Student: The target is the divalent-cation tolerance protein CutA from Parasphingorhabdus.

Target sequence: MTGSLSLIYSTFGSEEEARDVAKTLLLEKLIACANHFPAILSQYEYQGKFHEDREFPVLFKTAPELVKPAGERLLGLHSFDTPAVLHWQVEASNPGYEKWLLGQLIKPPR

Starting nanobody sequence: DVQLVESGGGLVQPGGSLRLSCAYSGSIFSMIVIDWYRQAPGKERELVAGILILLDSNADSTNYADSVKGRFTISRDSAKNTVYLQMNSLKPEDTAVYYCNARQVRDGVEYEYWGQGTQVTVSS

Backbone model:
């Protein structure tokens, strides 16, 4: 680790699903934190039709080496046909936060 | 509980190859992390390579110790619940007992299991 963490963004069709998925990922130690946001309005076209839906965003925090398995687990838990599962790498400005976050994840081999 | 059975160790000449197998069985939750460790006489056990397996995915995450990168390859066969360590370009320094380690997590609790080990000897 070179002071890097990863964020994963997804949206859910219900607050209940968002909370259940986040809890599963936390208890499997694939993520260290999930920030739930208020419902948003999602606008998009799908299969030739315009849609406006309430969705519930969550920002998941994990390590770069876990972003792929966490994303795949999230895809498997998600109820949407084509869920957004987006990720990017960030730098942590607070070493204490970084240490805490990495300590919550499934332990790397020694 | 998870059981681990290693196999494939033996005597090989420098520059040769071996493939170790770690068969895992028992109660597997949603994922399992399989690592190979080795321990030479008088030395501490050290990580060689690891793989994180999601049971319903082919998105594996692998890692290697610097001393084996480019020579060793970790892989898996999902149908056989087996992880392989392909060891190429073997050196006398690779001589050790090789152990398979498994870890999994359920409800925030991490469980760890060890195999009995298999001897690898690289000697002329």
């Amino acid at each position: 680790m070179t002071g890097s963490l990863s964020l994963i963004y997804s949206t859910f069709g219900s607050e209940e699903e968002a909370r259940d998925v986040a809890k599963t990922l936390l208890l499997e130690k694939l993520i260290a934190c999930a920030n739930h946001f208020p419902a948003i309005l999602s606008q998009y076209e799908y299969q030739g039709k315009f849609h406006e839906d309430r969705e519930f965003p969550v920002l998941f925090k994990t390590a770069p080496e876990l972003v792929k398995p966490a994303g795949e687990r999230l895809l498997g838990l998600h109820s949407f046909d084509t869920p957004a599962v987006l990720h990017w790498q960030v730098e942590a400005s607070n070493p204490g936060y970084e240490k805490w976050l990495l300590g919550q994840l499934i332990k790397p081999p020694r | 509980d998870v059981q681990l059975v290693e196999s494939g160790g033996g005597l090989v000449q420098p520059g040769g190859s071996l493939r170790l197998s770690c068969a895992y069985s028992g109660s597997i939750f949603s994922m399992i992390v399989i690592d190979w460790y080795r321990q030479a006489p008088g030395k501490e056990r050290e990580l060689v390579a690891g793989i994180l397996i999601l049971l319903d995915s082919n998105a594996d995450s692998t890692n290697y110790a610097d001393s084996v990168k480019g020579r060793f390859t970790i892989s898996r066969d999902s149908a056989k619940n087996t992880v392989y360590l392909q060891m190429n370009s073997l050196k006398p320094e690779d001589t050790a007992v090789y152990y398979c380690n498994a870890r999994q997590v359920r409800d925030g609790v991490e469980y760890e299991y060890w195999g009995q080990g298999t001897q690898v000897t690289v000697s002329s």

Tutor: All structures and binding outcomes here are predictions, with no measured affinities behind them.

Student: Numbering sequentially along each chain, the nanobody's Glu110, in CDR3, only grazes the target's Ile106 and Lys107. What does E110Y do?

Tutor: Computed binding goes down. Tyr110 rests against the target's Lys29 and Ile106 and hydrogen-bonds to the backbone of its Leu105, so the contacts don't explain the loss. Glutamate's negative charge may be useful near those lysines. The starting design remains the incumbent.

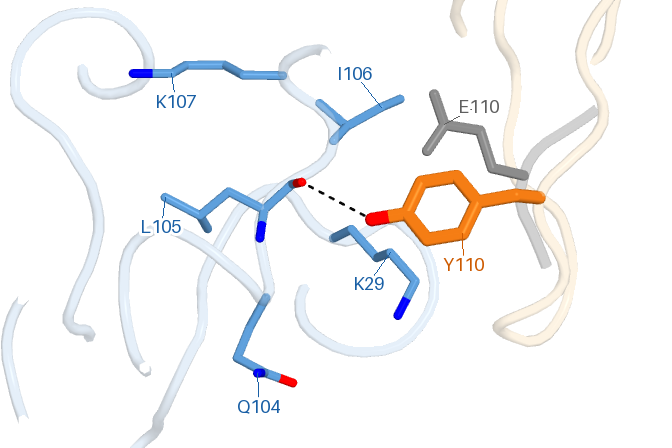
E110Y near the target's Lys29, Leu105, Ile106 and Lys107, with the old side chain gray, the new one orange and target residues blue. These views use one predicted model apiece and draw its polar contacts as dashes; the text follows the consensus of the predictions, so the two can differ.

Student: Leu52, in the binder's CDR2, lies against the target's Pro69. How does L52I fare?

Tutor: It ranks about the same and is not kept. Ile52 still meets Pro69, while the binder's Met31 slips off the target's Glu28. The proline ring seems to accept either hydrophobic shape.

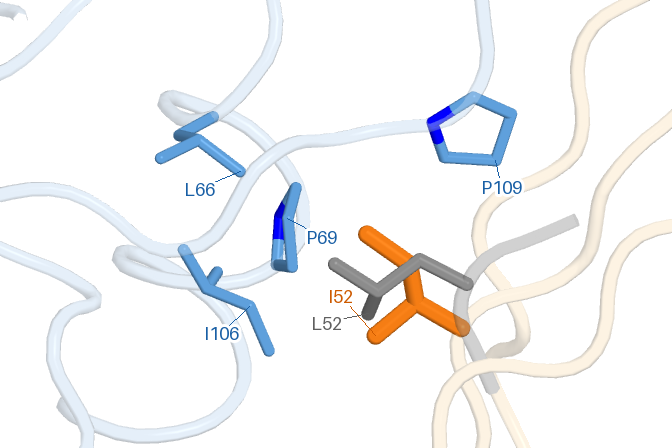
L52I with the target's Leu66, Pro69, Ile106 and Pro109.

Student: And L52Y, which sets an aromatic ring by the target's Pro69?

Tutor: Again, computed binding hardly moves, so leucine stays. Tyr52 reaches the target's Leu66 as well as Pro69, but the binder's Met31, Val33 and Ser61 each give up an interaction. Those losses may cancel the added packing.

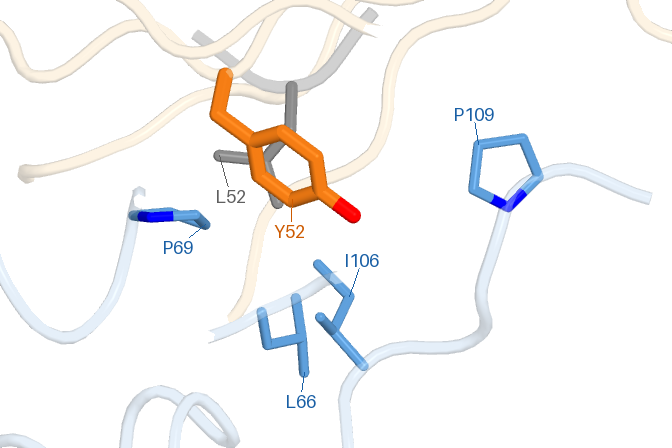
L52Y with the target's Leu66, Pro69, Ile106 and Pro109.

Student: Ala59, also in CDR2, touches the target's helical residues Lys68 and Glu72. What about A59I?

Tutor: The model sees no real difference, and alanine is retained. Ile59 touches Glu72 but not Lys68, and the binder's Ser57 settles closer against Glu72. These charged neighbours probably offer little reward for extra hydrophobic bulk.

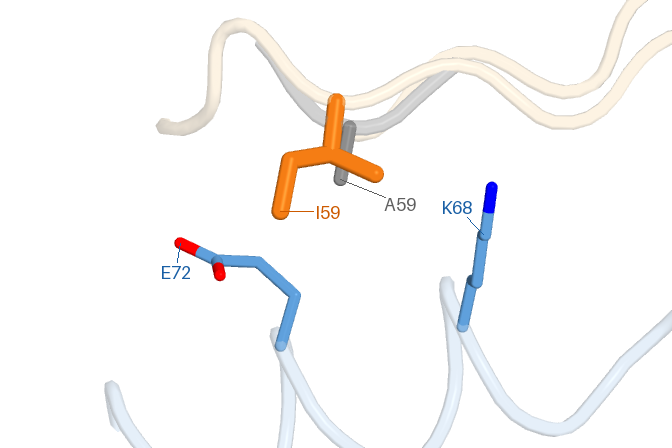
A59I beside the target's Lys68 and Glu72.

Student: The binder's Gly108, in CDR3, makes a backbone-to-backbone hydrogen bond with the target's Leu27. What happens with G108F?

Tutor: This mutant is more likely to bind, by the model, and becomes the incumbent. Phe108 keeps the bond and lays its ring on the target's Leu26 and Leu27, plausibly covering hydrophobic surface that glycine leaves bare. Elsewhere, the binder's Met31 replaces Val33 against the target's Ile106, and the binder's Ser61 loses its bond to the target's Glu65 backbone.

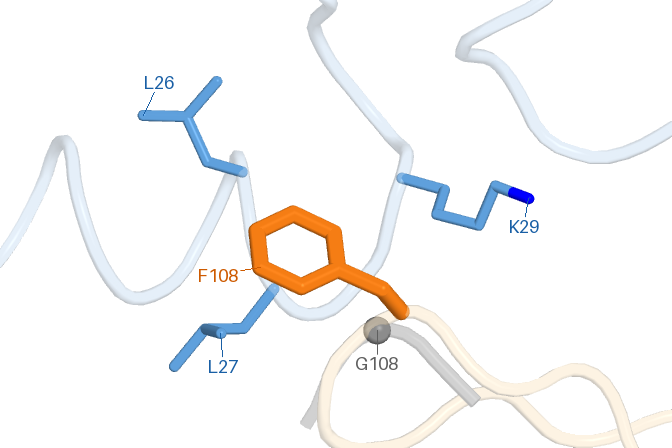
G108F with the target's Leu26, Leu27 and Lys29.

Student: Asp35, in the binder's CDR1, sits against the target's Pro109. How does D35V compare with the incumbent?

Tutor: It is a large predicted loss. Val35 still touches Pro109, and the binder's Met31 comes away from the target's Ile106, which hardly accounts for so steep a drop. Aspartate's charge may suit the target's basic tail, or it may help shape the nanobody itself.

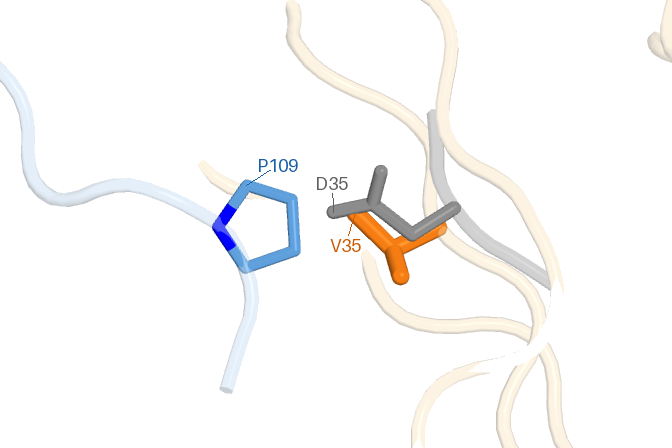
D35V next to the target's Pro109.

Student: In the incumbent, Ser30 of CDR1 hydrogen-bonds to the target's Glu28 and Arg73, while Glu110 brushes its Ile106 and Lys107. What do S30G and E110M do together?

Tutor: The mutant ranks far worse, and no reliable bound arrangement emerges. Glycine removes a hydrogen-bonding hydroxyl and methionine removes a charge. Either could matter, and the pair doesn't separate them.

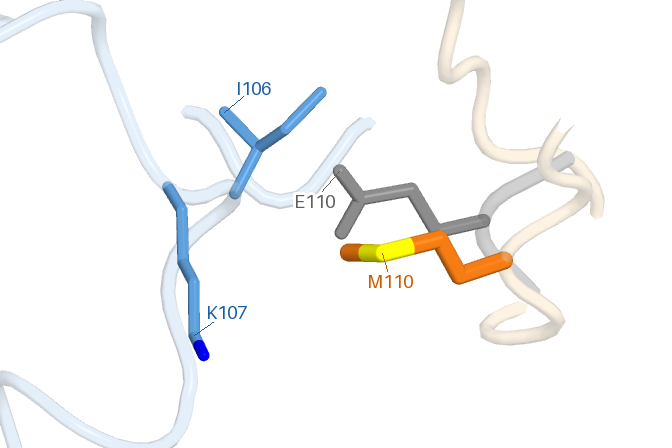
E110M, from the double mutant, near the target's Ile106 and Lys107.

Student: What about E110W alone, replacing that light touch on the target's Ile106 and Lys107 with a big ring?

Tutor: It underperforms badly in silico. The model cannot place the nanobody with confidence, so there are no new contacts to interpret. As with tyrosine, added bulk may be a poor exchange for the negative charge.

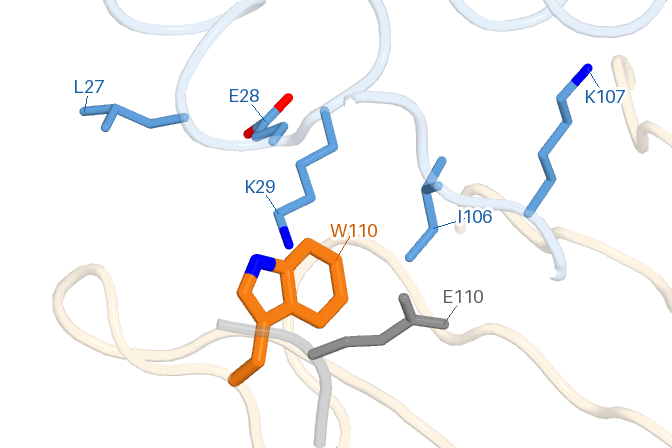
E110W with the target's Leu27, Glu28, Lys29, Ile106 and Lys107.

Student: The binder's Leu54, in CDR2, nestles against the target's Pro69, Glu72 and Arg73, and Asp35 meets its Pro109. How does D35I with L54K do?

Tutor: Computed binding falls sharply, and the complex is too uncertain to read. Isoleucine resembles the valine that fared poorly at 35, while lysine brings a positive charge near the target's Arg73. Neither mutation can be blamed alone.

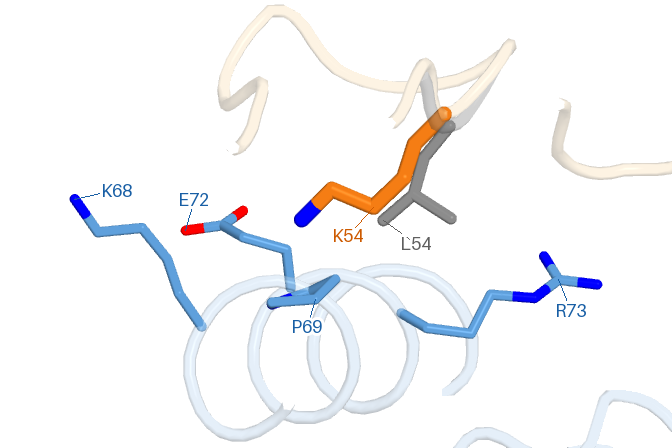
L54K laid onto the incumbent's pose, by the target's Lys68, Pro69, Glu72 and Arg73.

Student: Arg103, in the binder's CDR3, hydrogen-bonds to the backbone of the target's Lys107. What if R103D reverses its charge?

Tutor: The mutant ranks worse. The binder's Asp103 and Asp35 both form salt bridges with Lys107, but the backbone bond is gone, and its Asp35 and Leu47 leave the target's Pro109. Even with contacts regained at Val33 and Ser61 of the binder, the new charge pairs apparently fail to replace arginine's hold on the target's tail.

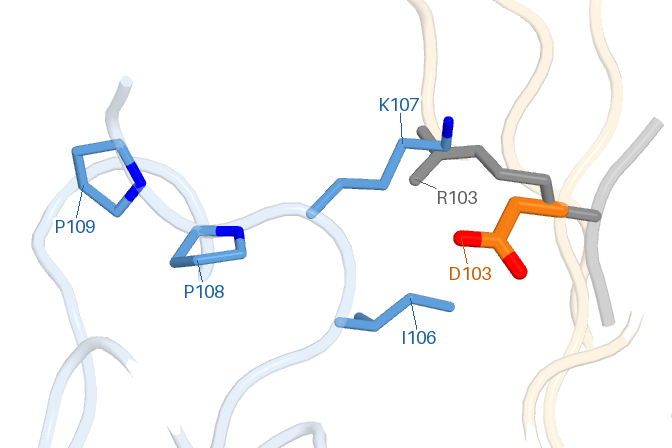
R103D with the target's Ile106, Lys107, Pro108 and Pro109.

Student: And a reversal at the binder's Glu110, which skims the target's Ile106 and Lys107: E110R?

Tutor: By the model, it is much less likely to bind, and it finds no dependable pose. Arginine could be repelled by the target's Lys29 and Lys107. Every replacement so far removes the acid and does worse, suggesting that the charge matters more than its faint contacts imply.

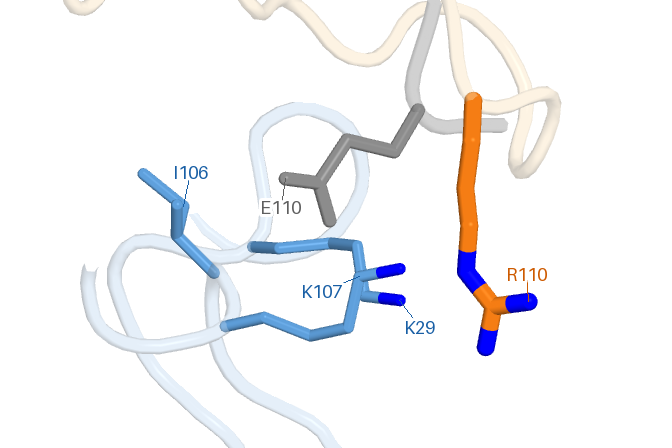
E110R laid onto the incumbent's pose, near the target's Lys29, Ile106 and Lys107.

Student: What does L54E do, putting an acid where the binder's leucine meets the target's Pro69, Glu72 and Arg73?

Tutor: The predicted loss is large, with no trustworthy docking. Glutamate might pair with Arg73, but it would also approach Glu72 and give up leucine's hydrophobic fit against the helix.

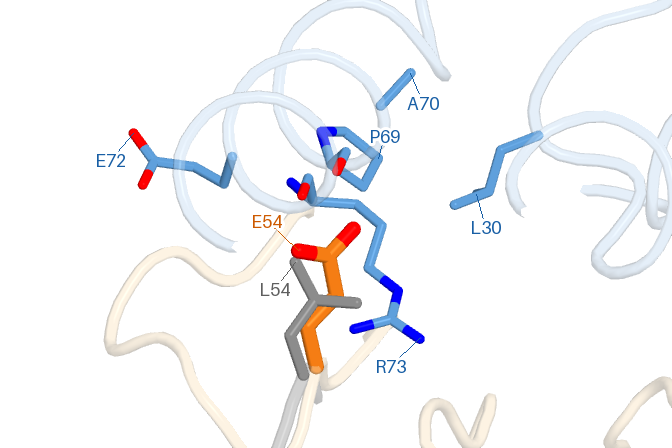
L54E among the target's Leu30, Pro69, Glu72 and Arg73.

Student: L54M keeps a hydrophobic residue against those same target side chains. How does it rank?

Tutor: Far worse as well. Met54 touches Pro69 and Arg73 but misses Glu72, while the binder's Val33 finds the target's Ile106 and its Asn63 finds the target's Pro109. The contacts leave the size of the drop unexplained. Since charged and uncharged replacements both suffer, leucine's compact, branched shape may be what counts.

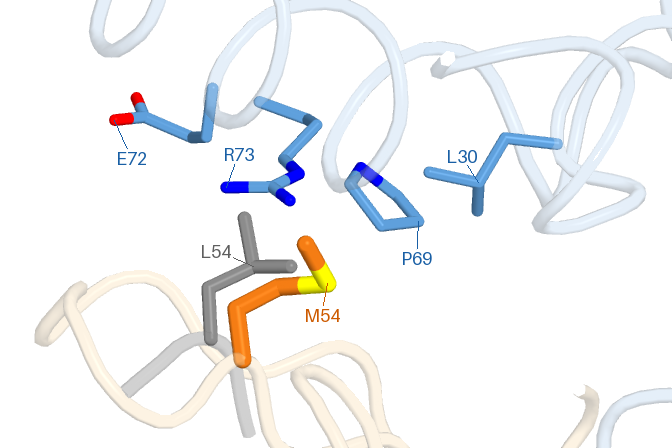
L54M with the target's Leu30, Pro69, Glu72 and Arg73.

Student: The binder's Phe108 covers the target's Leu26 and Leu27 and bonds to the Leu27 backbone. What does the hydroxyl of F108Y change?

Tutor: Computed binding drops, so phenylalanine stays. Tyr108 keeps those interactions, and the binder's Asn63 picks up the target's Pro109, so no missing contact explains it. Perhaps a polar hydroxyl is unwelcome beside the leucines.

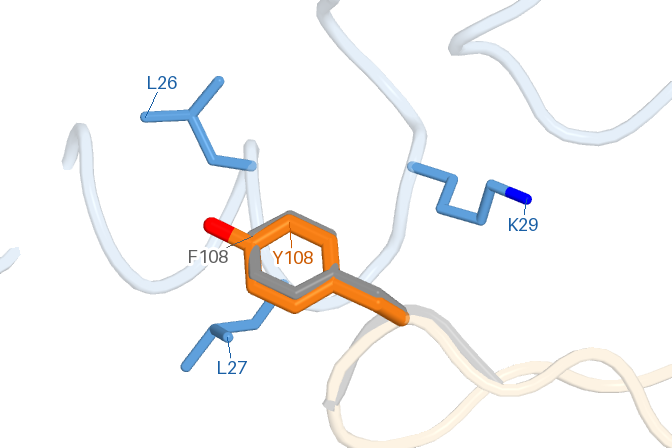
F108Y by the target's Leu26, Leu27 and Lys29.

Student: Val33, in CDR1, has no lasting contact with the target in the incumbent. What about V33I?

Tutor: It outperforms by a wide margin in silico and becomes the incumbent, with Phe108 carried along. Ile33 reaches the target's Ile106, although the binder's Asp35 leaves the target's Pro109 and its Leu54 leaves the target's Pro69. The extra carbon probably closes a hydrophobic gap that valine spans only intermittently.

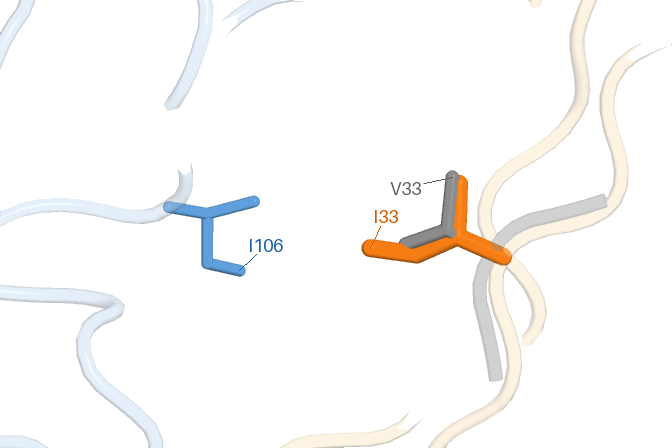
V33I beside the target's Ile106.

Student: Ser57, in the binder's CDR2, now makes only glancing contact with the target's Glu72. How does S57T do?

Tutor: The ranking is essentially unchanged, and serine stays. Thr57 is just as loosely engaged with Glu72, and the binder's Ser61 drifts off the target's Pro69. The added methyl seems to find nothing to fill.

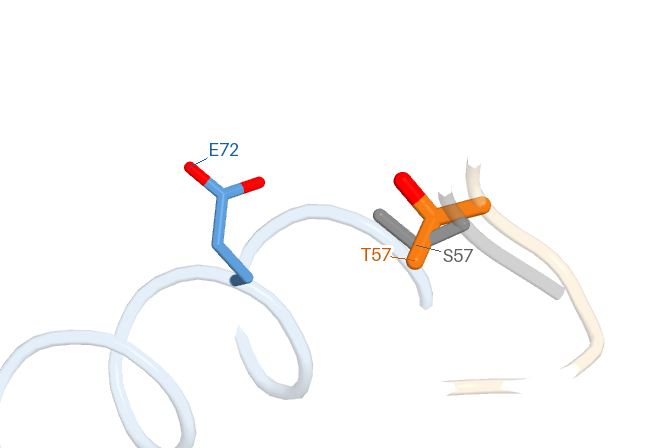
S57T near the target's Glu72.

Student: The binder's Met31, in CDR1, leans on the target's Ile106. What happens with M31Y?

Tutor: Computed binding stays about level, so the incumbent stands. Tyr31 keeps Ile106, adds the target's Leu30 and hydrogen-bonds to the backbone of its Glu28. The binder's Glu110 gains a salt bridge with the target's Lys29, while its Asp60 loses a backbone bond to the target's Lys68. The richer contacts bring no clear advantage, for reasons they don't reveal.

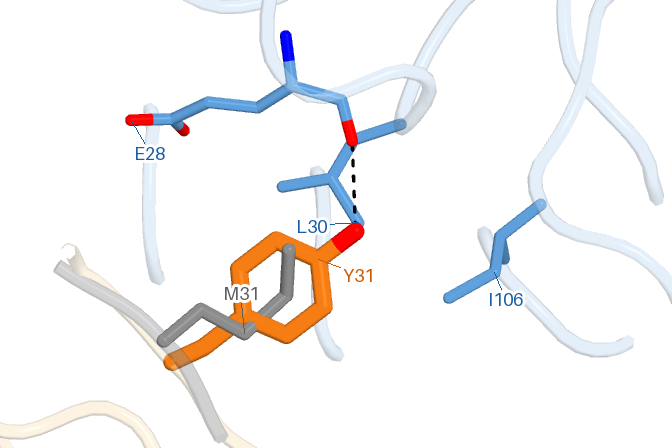
M31Y with the target's Glu28, Leu30 and Ile106.

Student: What if M31Y is combined with L52F, where the incumbent's methionine touches the target's Ile106 and its leucine touches Pro69?

Tutor: That is a predicted gain, and both mutations are kept. Tyr31 makes the same contacts as before, and Phe52 spans the target's Pro69 and Leu30, though the binder's Ser61 leaves Pro69. The two rings may enclose Leu30 together. Because M31Y alone is neutral, L52F makes the difference here, but whether it needs Tyr31 is untested.

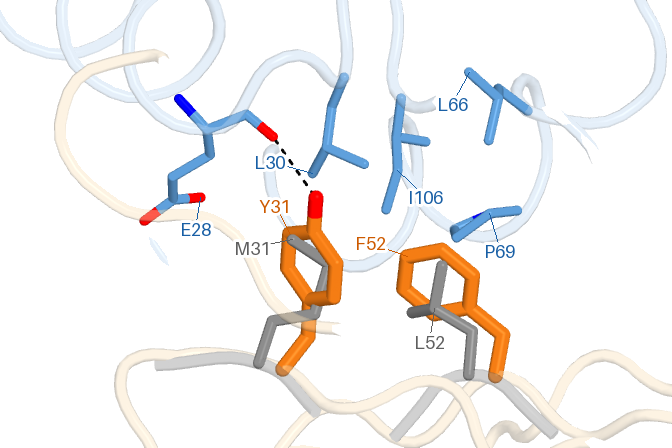
M31Y and L52F with the target's Glu28, Leu30, Leu66, Pro69 and Ile106.

Student: Which design comes out best overall?

Tutor: That last mutant, carrying M31Y, V33I, L52F and G108F. It ranks far better than the start, and its interface is predicted with confidence.

Final sequence: DVQLVESGGGLVQPGGSLRLSCAYSGSIFSYIIIDWYRQAPGKERELVAGIFILLDSNADSTNYADSVKGRFTISRDSAKNTVYLQMNSLKPEDTAVYYCNARQVRDFVEYEYWGQGTQVTVSS

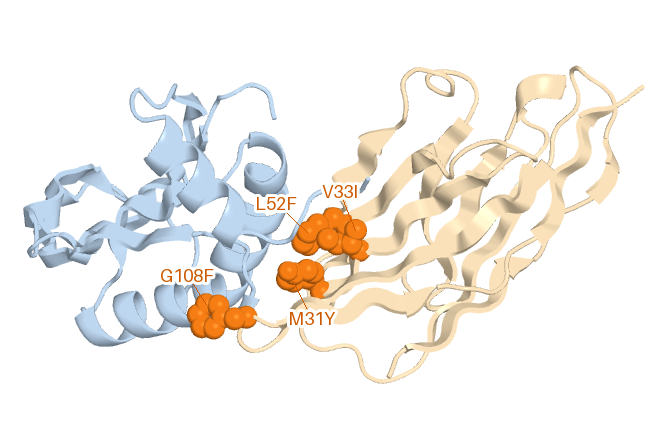
The final complex, with the target pale blue, the binder pale orange and the side chains that differ from the start as orange spheres.

Student: So what does this target want from a binder?

Tutor: The predictions favor well-fitted hydrophobic side chains on its nonpolar patches. That means phenylalanine at binder position 108 over the target's Leu26 and Leu27, isoleucine at 33 against its Ile106, and the Tyr31 and Phe52 pair around its Leu30, with Phe52 also on Pro69. Leucine suits position 54, against the target's Glu72 and Arg73, and the binder's Val105 lies on the target's Glu28, Lys29 and Ile106.

Hydrogen bonds frame that packing. The binder's Ser30 and Ser57 reach the target's Glu28 and Glu72, and the backbones of its Asp107 and Phe108 hold the target's Leu27. Along the target's tail, the binder's Arg103 and Glu110 bond to the backbone of Lys107, its Tyr37 bonds to that of Arg110, and its Leu47 rests on Pro109.

The predictions argue against removing the acids at binder positions 35 and 110, reversing the charge at 103, adding a hydroxyl at 108, or swapping Leu54 for a charged residue or even methionine. Extra bulk at 57 or 59 brings no computed benefit.